# Side-chain changes in a minibinder against an HTH HARE-type domain

The binder covered a largely helical face of an HTH HARE-type domain-containing protein from Bacteroidota, along with neighbouring loops and strands. All structures and binding effects here were computed, and would need experiments to confirm them.

Target sequence: MLNKLTLHEAIIEVLESKPGKKATTQEIASEINSKKLYIRKDKQQLPAYQVMMRTKLAKGRYHHLFDFMEPDIVKLKNIYTLK

Starting binder, 85 residues: GESLEEVIERLLKLYEEVKGKSIEGYRAFLEEAMKYASEINKLYNSLSPEEKKRLRPLLEKYKKVKKEVEEIVEKEEEKEEEENQ

Predicted starting complex, target first:
């Protein structure tokens, strides 16, 4: 079956529950994998570099949602918190 | 533990071993680079100004290589995403 969440939605869900709404790429990937929030089509574990690529890179498509704090911290932007 | 120079040289050696061979090799490089990202940052911040100046050419090479590999992997993952829909 298809994922309930896209990858960026899964990252948001992880970050919403974190102090300061931030976590490392490793922590985010680990939680996505353990809770099966997003499953790759090849069924392999989501690696940390894919979290980095989606939030920092991807031609900036998701910079309105995330701040990337070098070297490996992703933070959910305040305006996204739906207040 | 390894010095910053030793970590970067090992990562650059890995790049040379995988470049031009397979996308799986490039993915392995990125995962290894991410594994050491925090340690690299910590080691860099502990360097004296003289050490930073000495290592700048090596670090600039690493930045270029990492960016190259990121672009390659990102392009391949976009292609896979489109094909798998």
């Amino acid at each position: 079956m298809l994922n309930k969440l896209t990858l960026h939605e899964a990252i948001i869900e992880v970050l919403e529950s974190k102090p300061g709404k931030k976590a490392t790429t490793q922590e985010i990937a680990s939680e996505i994998n353990s809770k099966k929030l997003y499953i790759r089509k090849d069924k392999q574990q989501l690696p940390a570099y894919q979290v980095m690529m989606r939030t920092k890179l991807a031609k900036g498509r998701y910079h309105h949602l995330f701040d990337f704090m070098e070297p490996d911290i992703v933070k959910l932007k305040n305006i996204y918190t739906l207040k | 533990g390894e010095s910053l120079e030793e970590v970067i040289e090992r990562l650059l050696k890995l790049y040379e071993e995988v470049k031009g061979k397979s996308i799986e090799g490039y993915r392995a490089f990125l995962e290894e680079a991410m594994k050491y990202a925090s340690e690299i940052n910590k080691l860099y911040n502990s360097l004296s100004p003289e050490e930073k100046k000495r290592l700048r050419p090596l670090l600039e090479k690493y930045k270029k290589v990492k960016k190259e590999v990121e672009e390659i992997v990102e392009k391949e993952e976009e292609k896979e995403e489109e094909e798998n829909q």

At the start, binder helix 2 rested R27, L30, E31 and M34 against target Y49, and N41 against target P71. Helix 3 covered target M52, M53 and L57, and its E78 and E81 formed salt bridges with target R61 and R54. Each mutant was made from and compared with the reference, the best design up to that point. All changes were in the binder.

Mutant 1. E70->H/E81->N was predicted to diminish binding. In helix 3, E70 had lain against target M52 and L57, and E81 had paired with target R54. Neutral asparagine cannot form that salt bridge, a possible cost, but the mutant could not be placed reliably on the target.

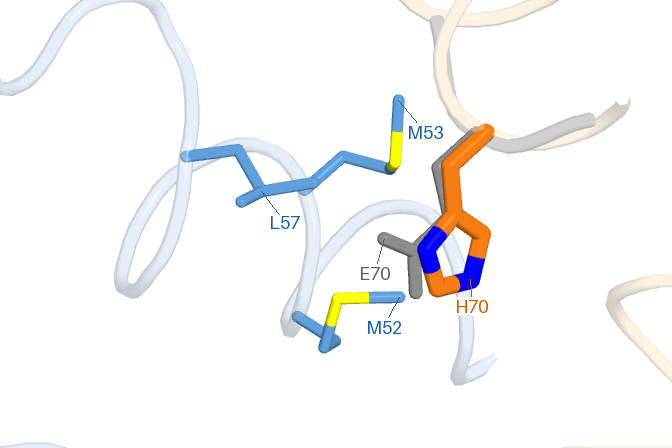
E70->H beside target M52, M53 and L57, with the old side chain gray, the new one orange and target residues blue. These views use one predicted model apiece and draw its polar contacts as dashes; the text counts only contacts that most of the models share.

Mutant 2. L30->I/A37->R/E81->I scored below the reference. L30 had touched target Y49, and A37 had only grazed target P71. The changes altered the shape of one contact, added bulk at the other and removed the acid facing target R54. With the binding geometry uncertain, none could be singled out.

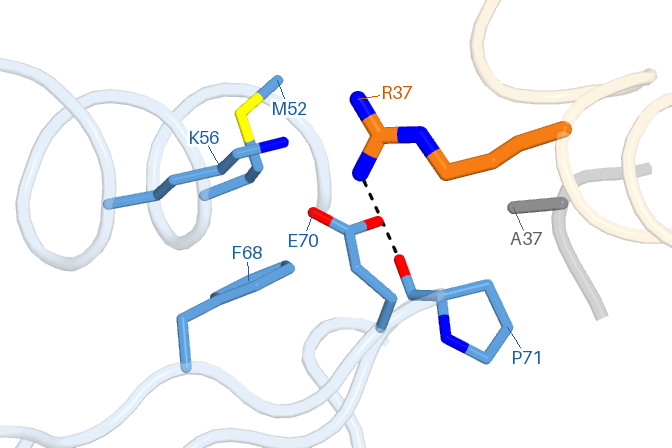
A37->R with target M52, K56, F68, E70 and P71.

Mutant 3. For R27->H/E78->D, predicted binding was weaker. R27 had rested on target Y49, and E78 had paired with target R61. Both replacements are shorter and may have fallen short of these partners, though no dependable complex emerged to show it.

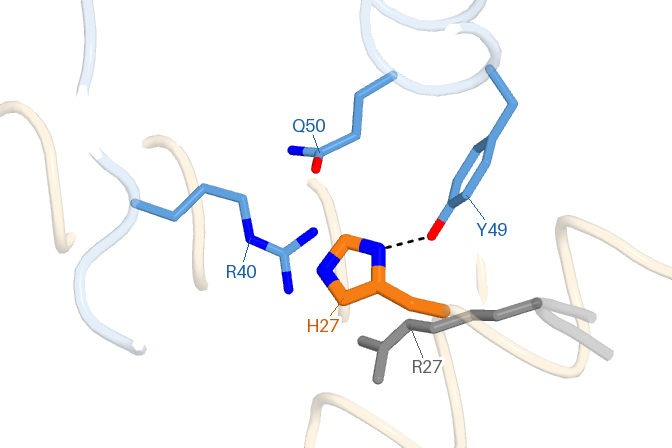
R27->H near target R40, Y49 and Q50.

Mutant 4. L14->H/A37->S/S38->Q/E77->L was predicted to be advantageous and became the reference. In helix 2, the longer Q38 reached target P71 and D72, hydrogen-bonding to the latter, while S37 only brushed them. In helix 3, L77 gave up the glutamate's hydrogen bonds to target Y49 and Q50 but still lay against Q50. Position 14 made no lasting target contact. The gain may have come from Q38's reach, a less polar position 77, or both.

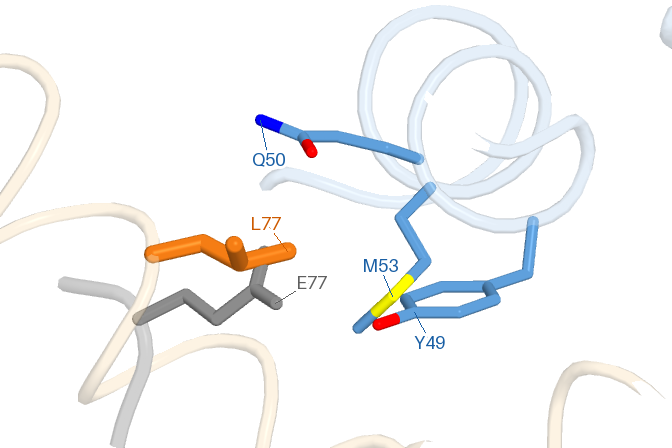
E77->L beside target Y49, Q50 and M53.

Mutant 5. E31->M/N41->Y/V73->M/E74->F was predicted to be damaging. Each new side chain touched more of the target: M31 added P47, Y41 added E70, M73 added Y49, and F74 added L57 and K59. However, F74 lost the glutamate's hydrogen bond to the target A58 backbone, which the wider contact may not have repaid.

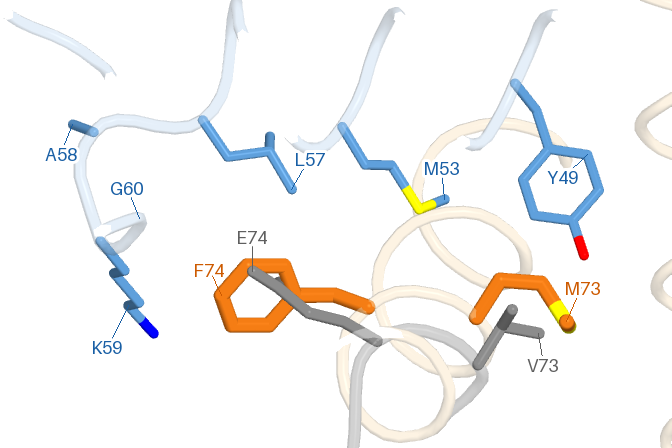
E74->F and V73->M with target Y49, M53 and L57 through G60.

Mutant 6. Predicted binding was weaker with S37->D/E80->K/E81->S. K80 removed a like-charge pairing with target D42, but S81 lost both the salt bridge to target R54 and a hydrogen bond to target Q50. D37 touched target P71 and brought an acid near target D72. The losses at 81 offered one plausible explanation.

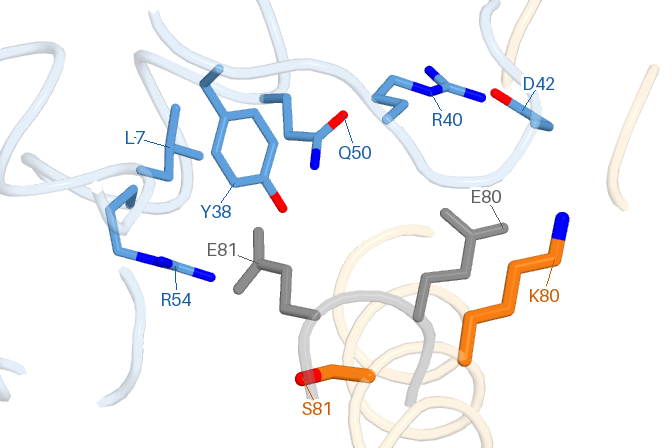
E80->K and E81->S among target L7, Y38, R40, D42, Q50 and R54.

Mutant 7. Q38->S/E78->P scored below the reference. The changes removed the side chains that had bonded to target D72 and R61, and proline could also have distorted helix 3. The modelled placement was too uncertain to separate these effects.

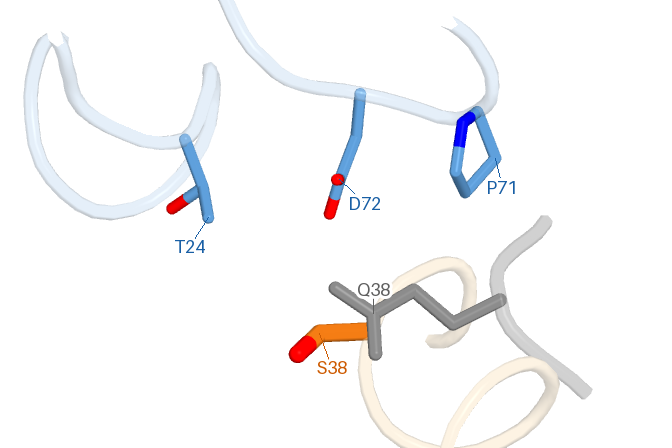
Q38->S next to target T24, P71 and D72.

Mutant 8. R27->K/M34->V/N41->F, all in helix 2, was predicted to boost binding and was carried forward. K27 stayed on target Y49, shedding both a repulsion from target R40 and a salt bridge to target D42. The smaller V34 kept Y49 but lost target A48, M52 and D72, and F41 set a ring against target P71. Nearby, binder Q38 lost its bond to D72, while binder E31 gained contact with target P47 and a hydrogen bond to the A48 backbone. The helix may have settled into a better position.

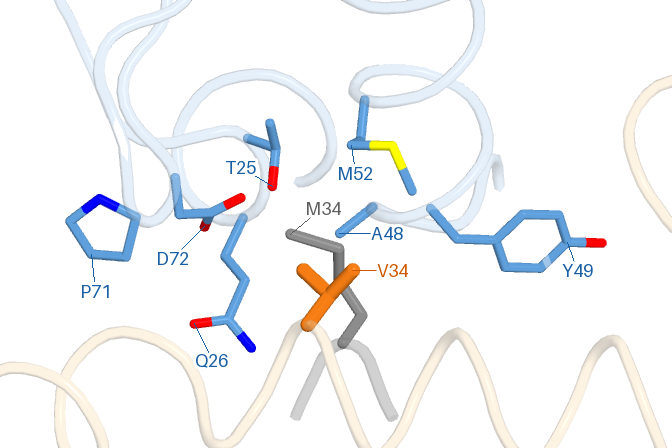
M34->V with target T25, Q26, A48, Y49, M52, P71 and D72.

Mutant 9. With K27->R/Q38->S/E70->K, predicted binding was far weaker, and no trustworthy arrangement was found. The first two changes restored starting residues. The third reversed the charge of a side chain lying on target M52 and L57, and repulsion from nearby target K56 was a possible cause.

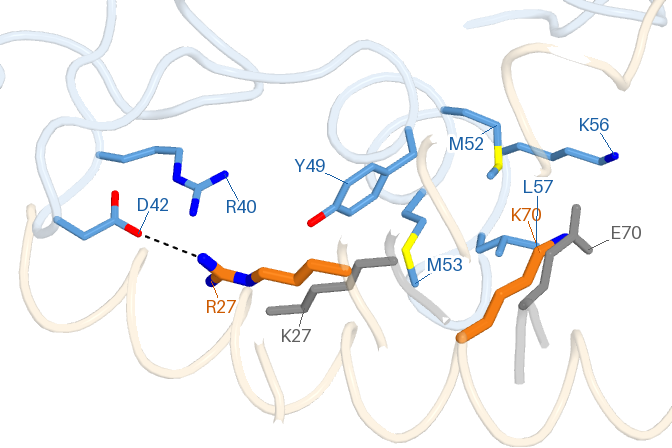
E70->K and K27->R with target R40, D42, Y49, M52, M53, K56 and L57.

Mutant 10. F41->H/E74->Q was predicted to be tolerated, scoring about level with the reference, which was kept. H41 maintained a ring against target P71. Q74 still touched target M53 but lost the hydrogen bonds to the target A58 and K59 backbone, suggesting that these were dispensable here.

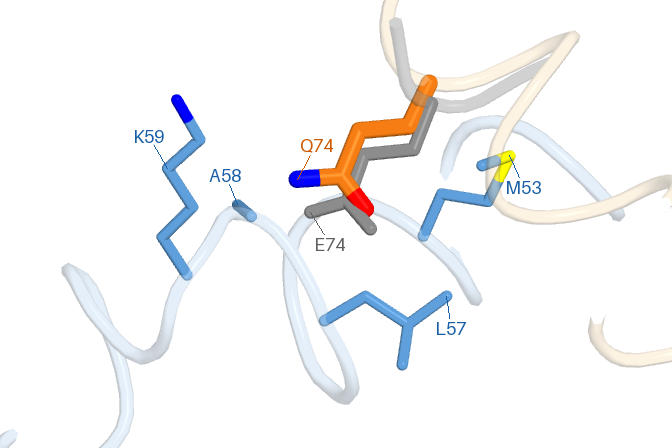
E74->Q beside target M53, L57, A58 and K59.

Mutant 11. K27->M/Q38->R left predicted binding essentially unchanged and was not adopted. M27 touched target Y49 as lysine had. Where Q38 had only skimmed the target, R38 met P71 and formed a salt bridge with D72. Binder E31, however, lost its hold on target P47 and A48, so gains and losses may have cancelled.

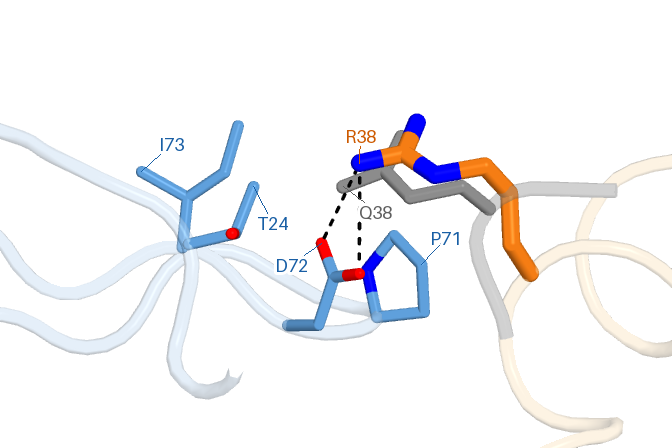
Q38->R near target T24, P71, D72 and I73.

Mutant 12. G1->S/V34->I/E82->A scored far above the reference and replaced it. Valine had reached only target Y49, whereas isoleucine, one carbon larger, also met target Q26, A48 and M52. Binder E70 gained a salt bridge to target K56. Positions 1 and 82 made no persistent target contact, so better filling at 34 was the likeliest cause, although it was not tested alone.

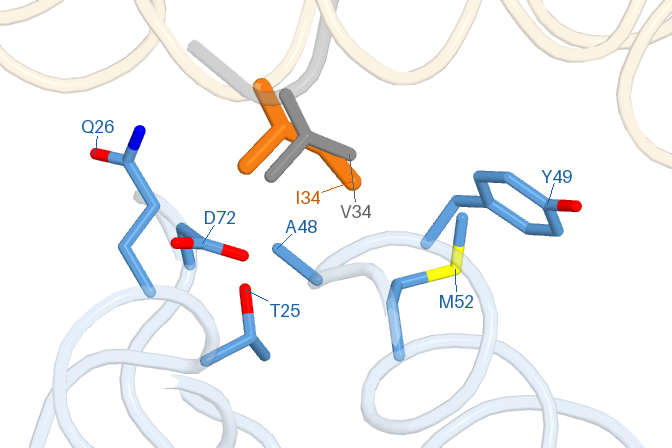
V34->I among target T25, Q26, A48, Y49, M52 and D72.

Mutant 13. E31->R/E70->R/E81->Q was predicted to be very damaging. E31 had hydrogen-bonded to the target A48 and Y49 backbone, while E70 and E81 had paired with target K56 and R54. Removing these acids and adding two arginines probably suited this basic surface poorly, though the mutant's position on the target was unresolved.

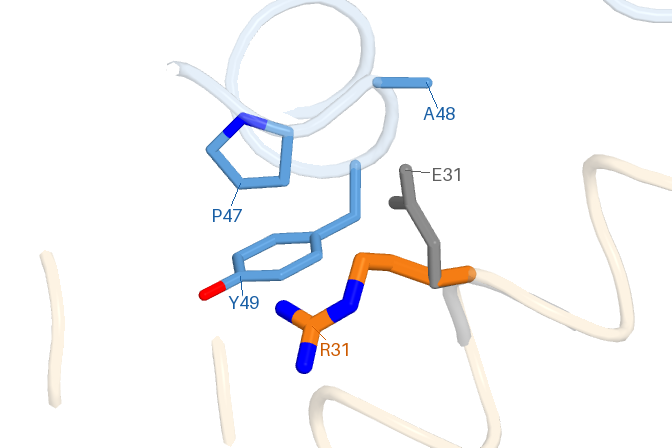
E31->R with target P47, A48 and Y49, the mutant overlaid on the reference pose.

Mutant 14. Predicted binding was stronger for E70->I/E74->Y, which became the reference. I70 stayed against target M52 but lost M53 and the salt bridge to K56. Y74 spread over target M53, L57 and A58 while retaining hydrogen bonds to the A58 and K59 backbone. Tyrosine may have suited this site by combining nonpolar cover with hydrogen bonding, which the phenylalanine of mutant 5 had not done.

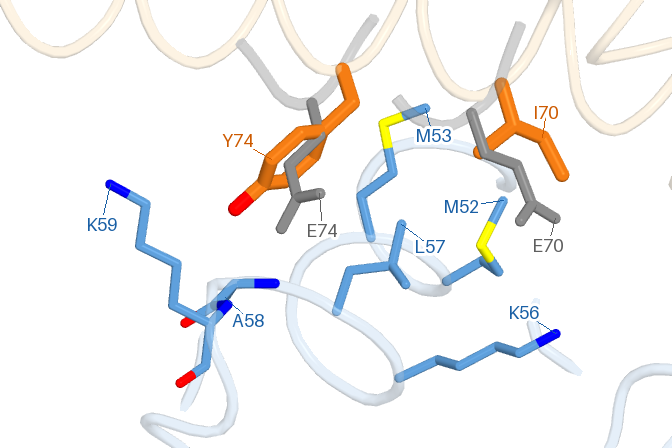
E74->Y and E70->I against target M52, M53, K56, L57, A58 and K59.

Mutant 15. E31->K/I34->E/Q38->S was predicted to diminish binding sharply. K31 kept contact with target Y49 but lost P47, A48 and both backbone hydrogen bonds. E34 bonded to the Y49 backbone, yet put a charge where a nonpolar side chain had fitted. S38 lost contact with target T24. Lysine cannot accept hydrogen bonds as glutamate does, which probably contributed.

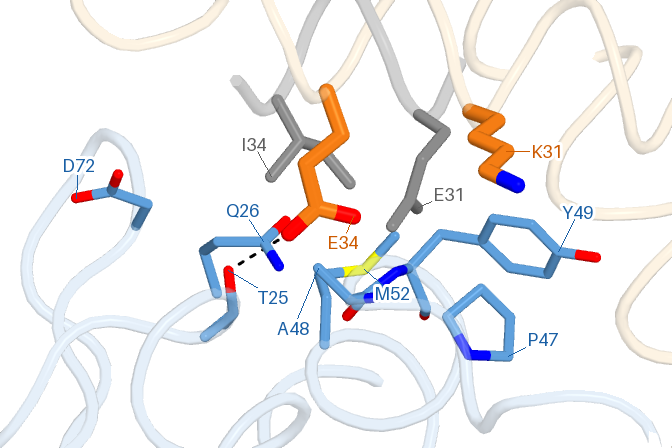
I34->E and E31->K with target T25, Q26, P47, A48, Y49, M52 and D72.

Mutant 16. S37->V/Q38->H/V73->F/L77->Y scored far below the reference. S37 and Q38 had lain by target P71, D72 and T24, while V73 and L77 had flanked target M53, also touching Y49 and Q50 respectively. Two aromatic rings may have crowded that patch, but there was no reliable pose to check this against.

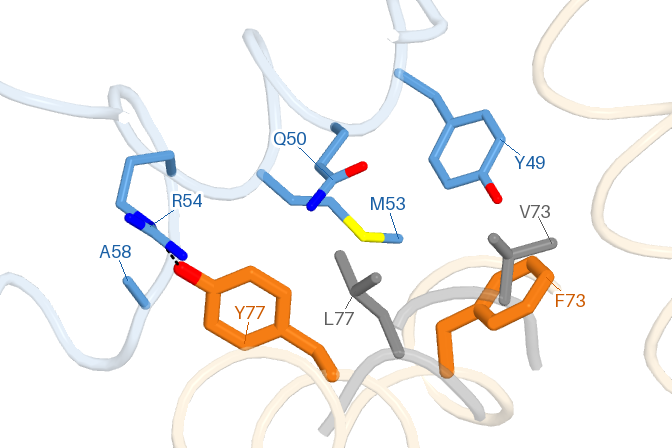
L77->Y and V73->F beside target Y49, Q50, M53, R54 and A58.

Mutant 14 was the best design overall, incorporating the changes of mutants 4, 8 and 12. It scored far above the start, and its interface was predicted with confidence.

Final binder: SESLEEVIERLLKHYEEVKGKSIEGYKAFLEEAIKYSQEIFKLYNSLSPEEKKRLRPLLEKYKKVKKEVIEIVYKELEKEEAENQ

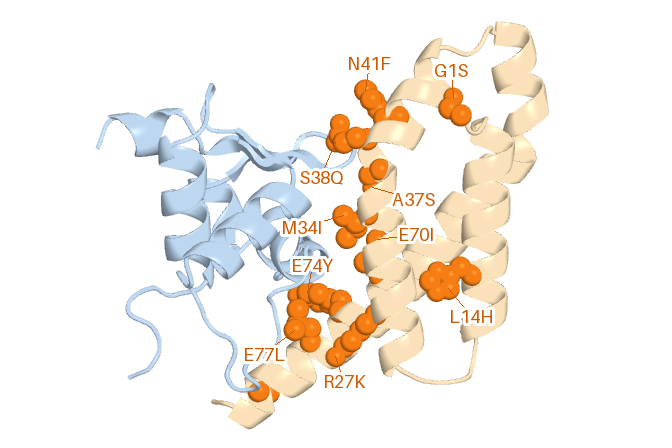
The whole final complex, with the target pale blue, the binder pale orange and side chains that differ from the start as orange spheres.

The predictions favored close, largely nonpolar cover of target Y49, M52 and M53, bordered by polar contacts. On binder helix 2, that meant K27 and L30 against Y49, isoleucine at 34 against A48 and Y49, and glutamate at 31 to accept backbone hydrogen bonds. Further along, they favored a small S37, a long polar residue at 38 and a ring at 41 by target P71. On helix 3, they favored aliphatic I70, V73 and L77, tyrosine at 74 by the target A58–K59 loop, and glutamate at 81 facing target R54.

Predicted binding fell in mutants with a positive charge at binder position 31 or 70, an acid at 34, a return to serine at 38, a larger residue at 73, tyrosine at 77 or any replacement of E78 or E81. These are the changes to avoid, with the caution that each was tested only alongside others.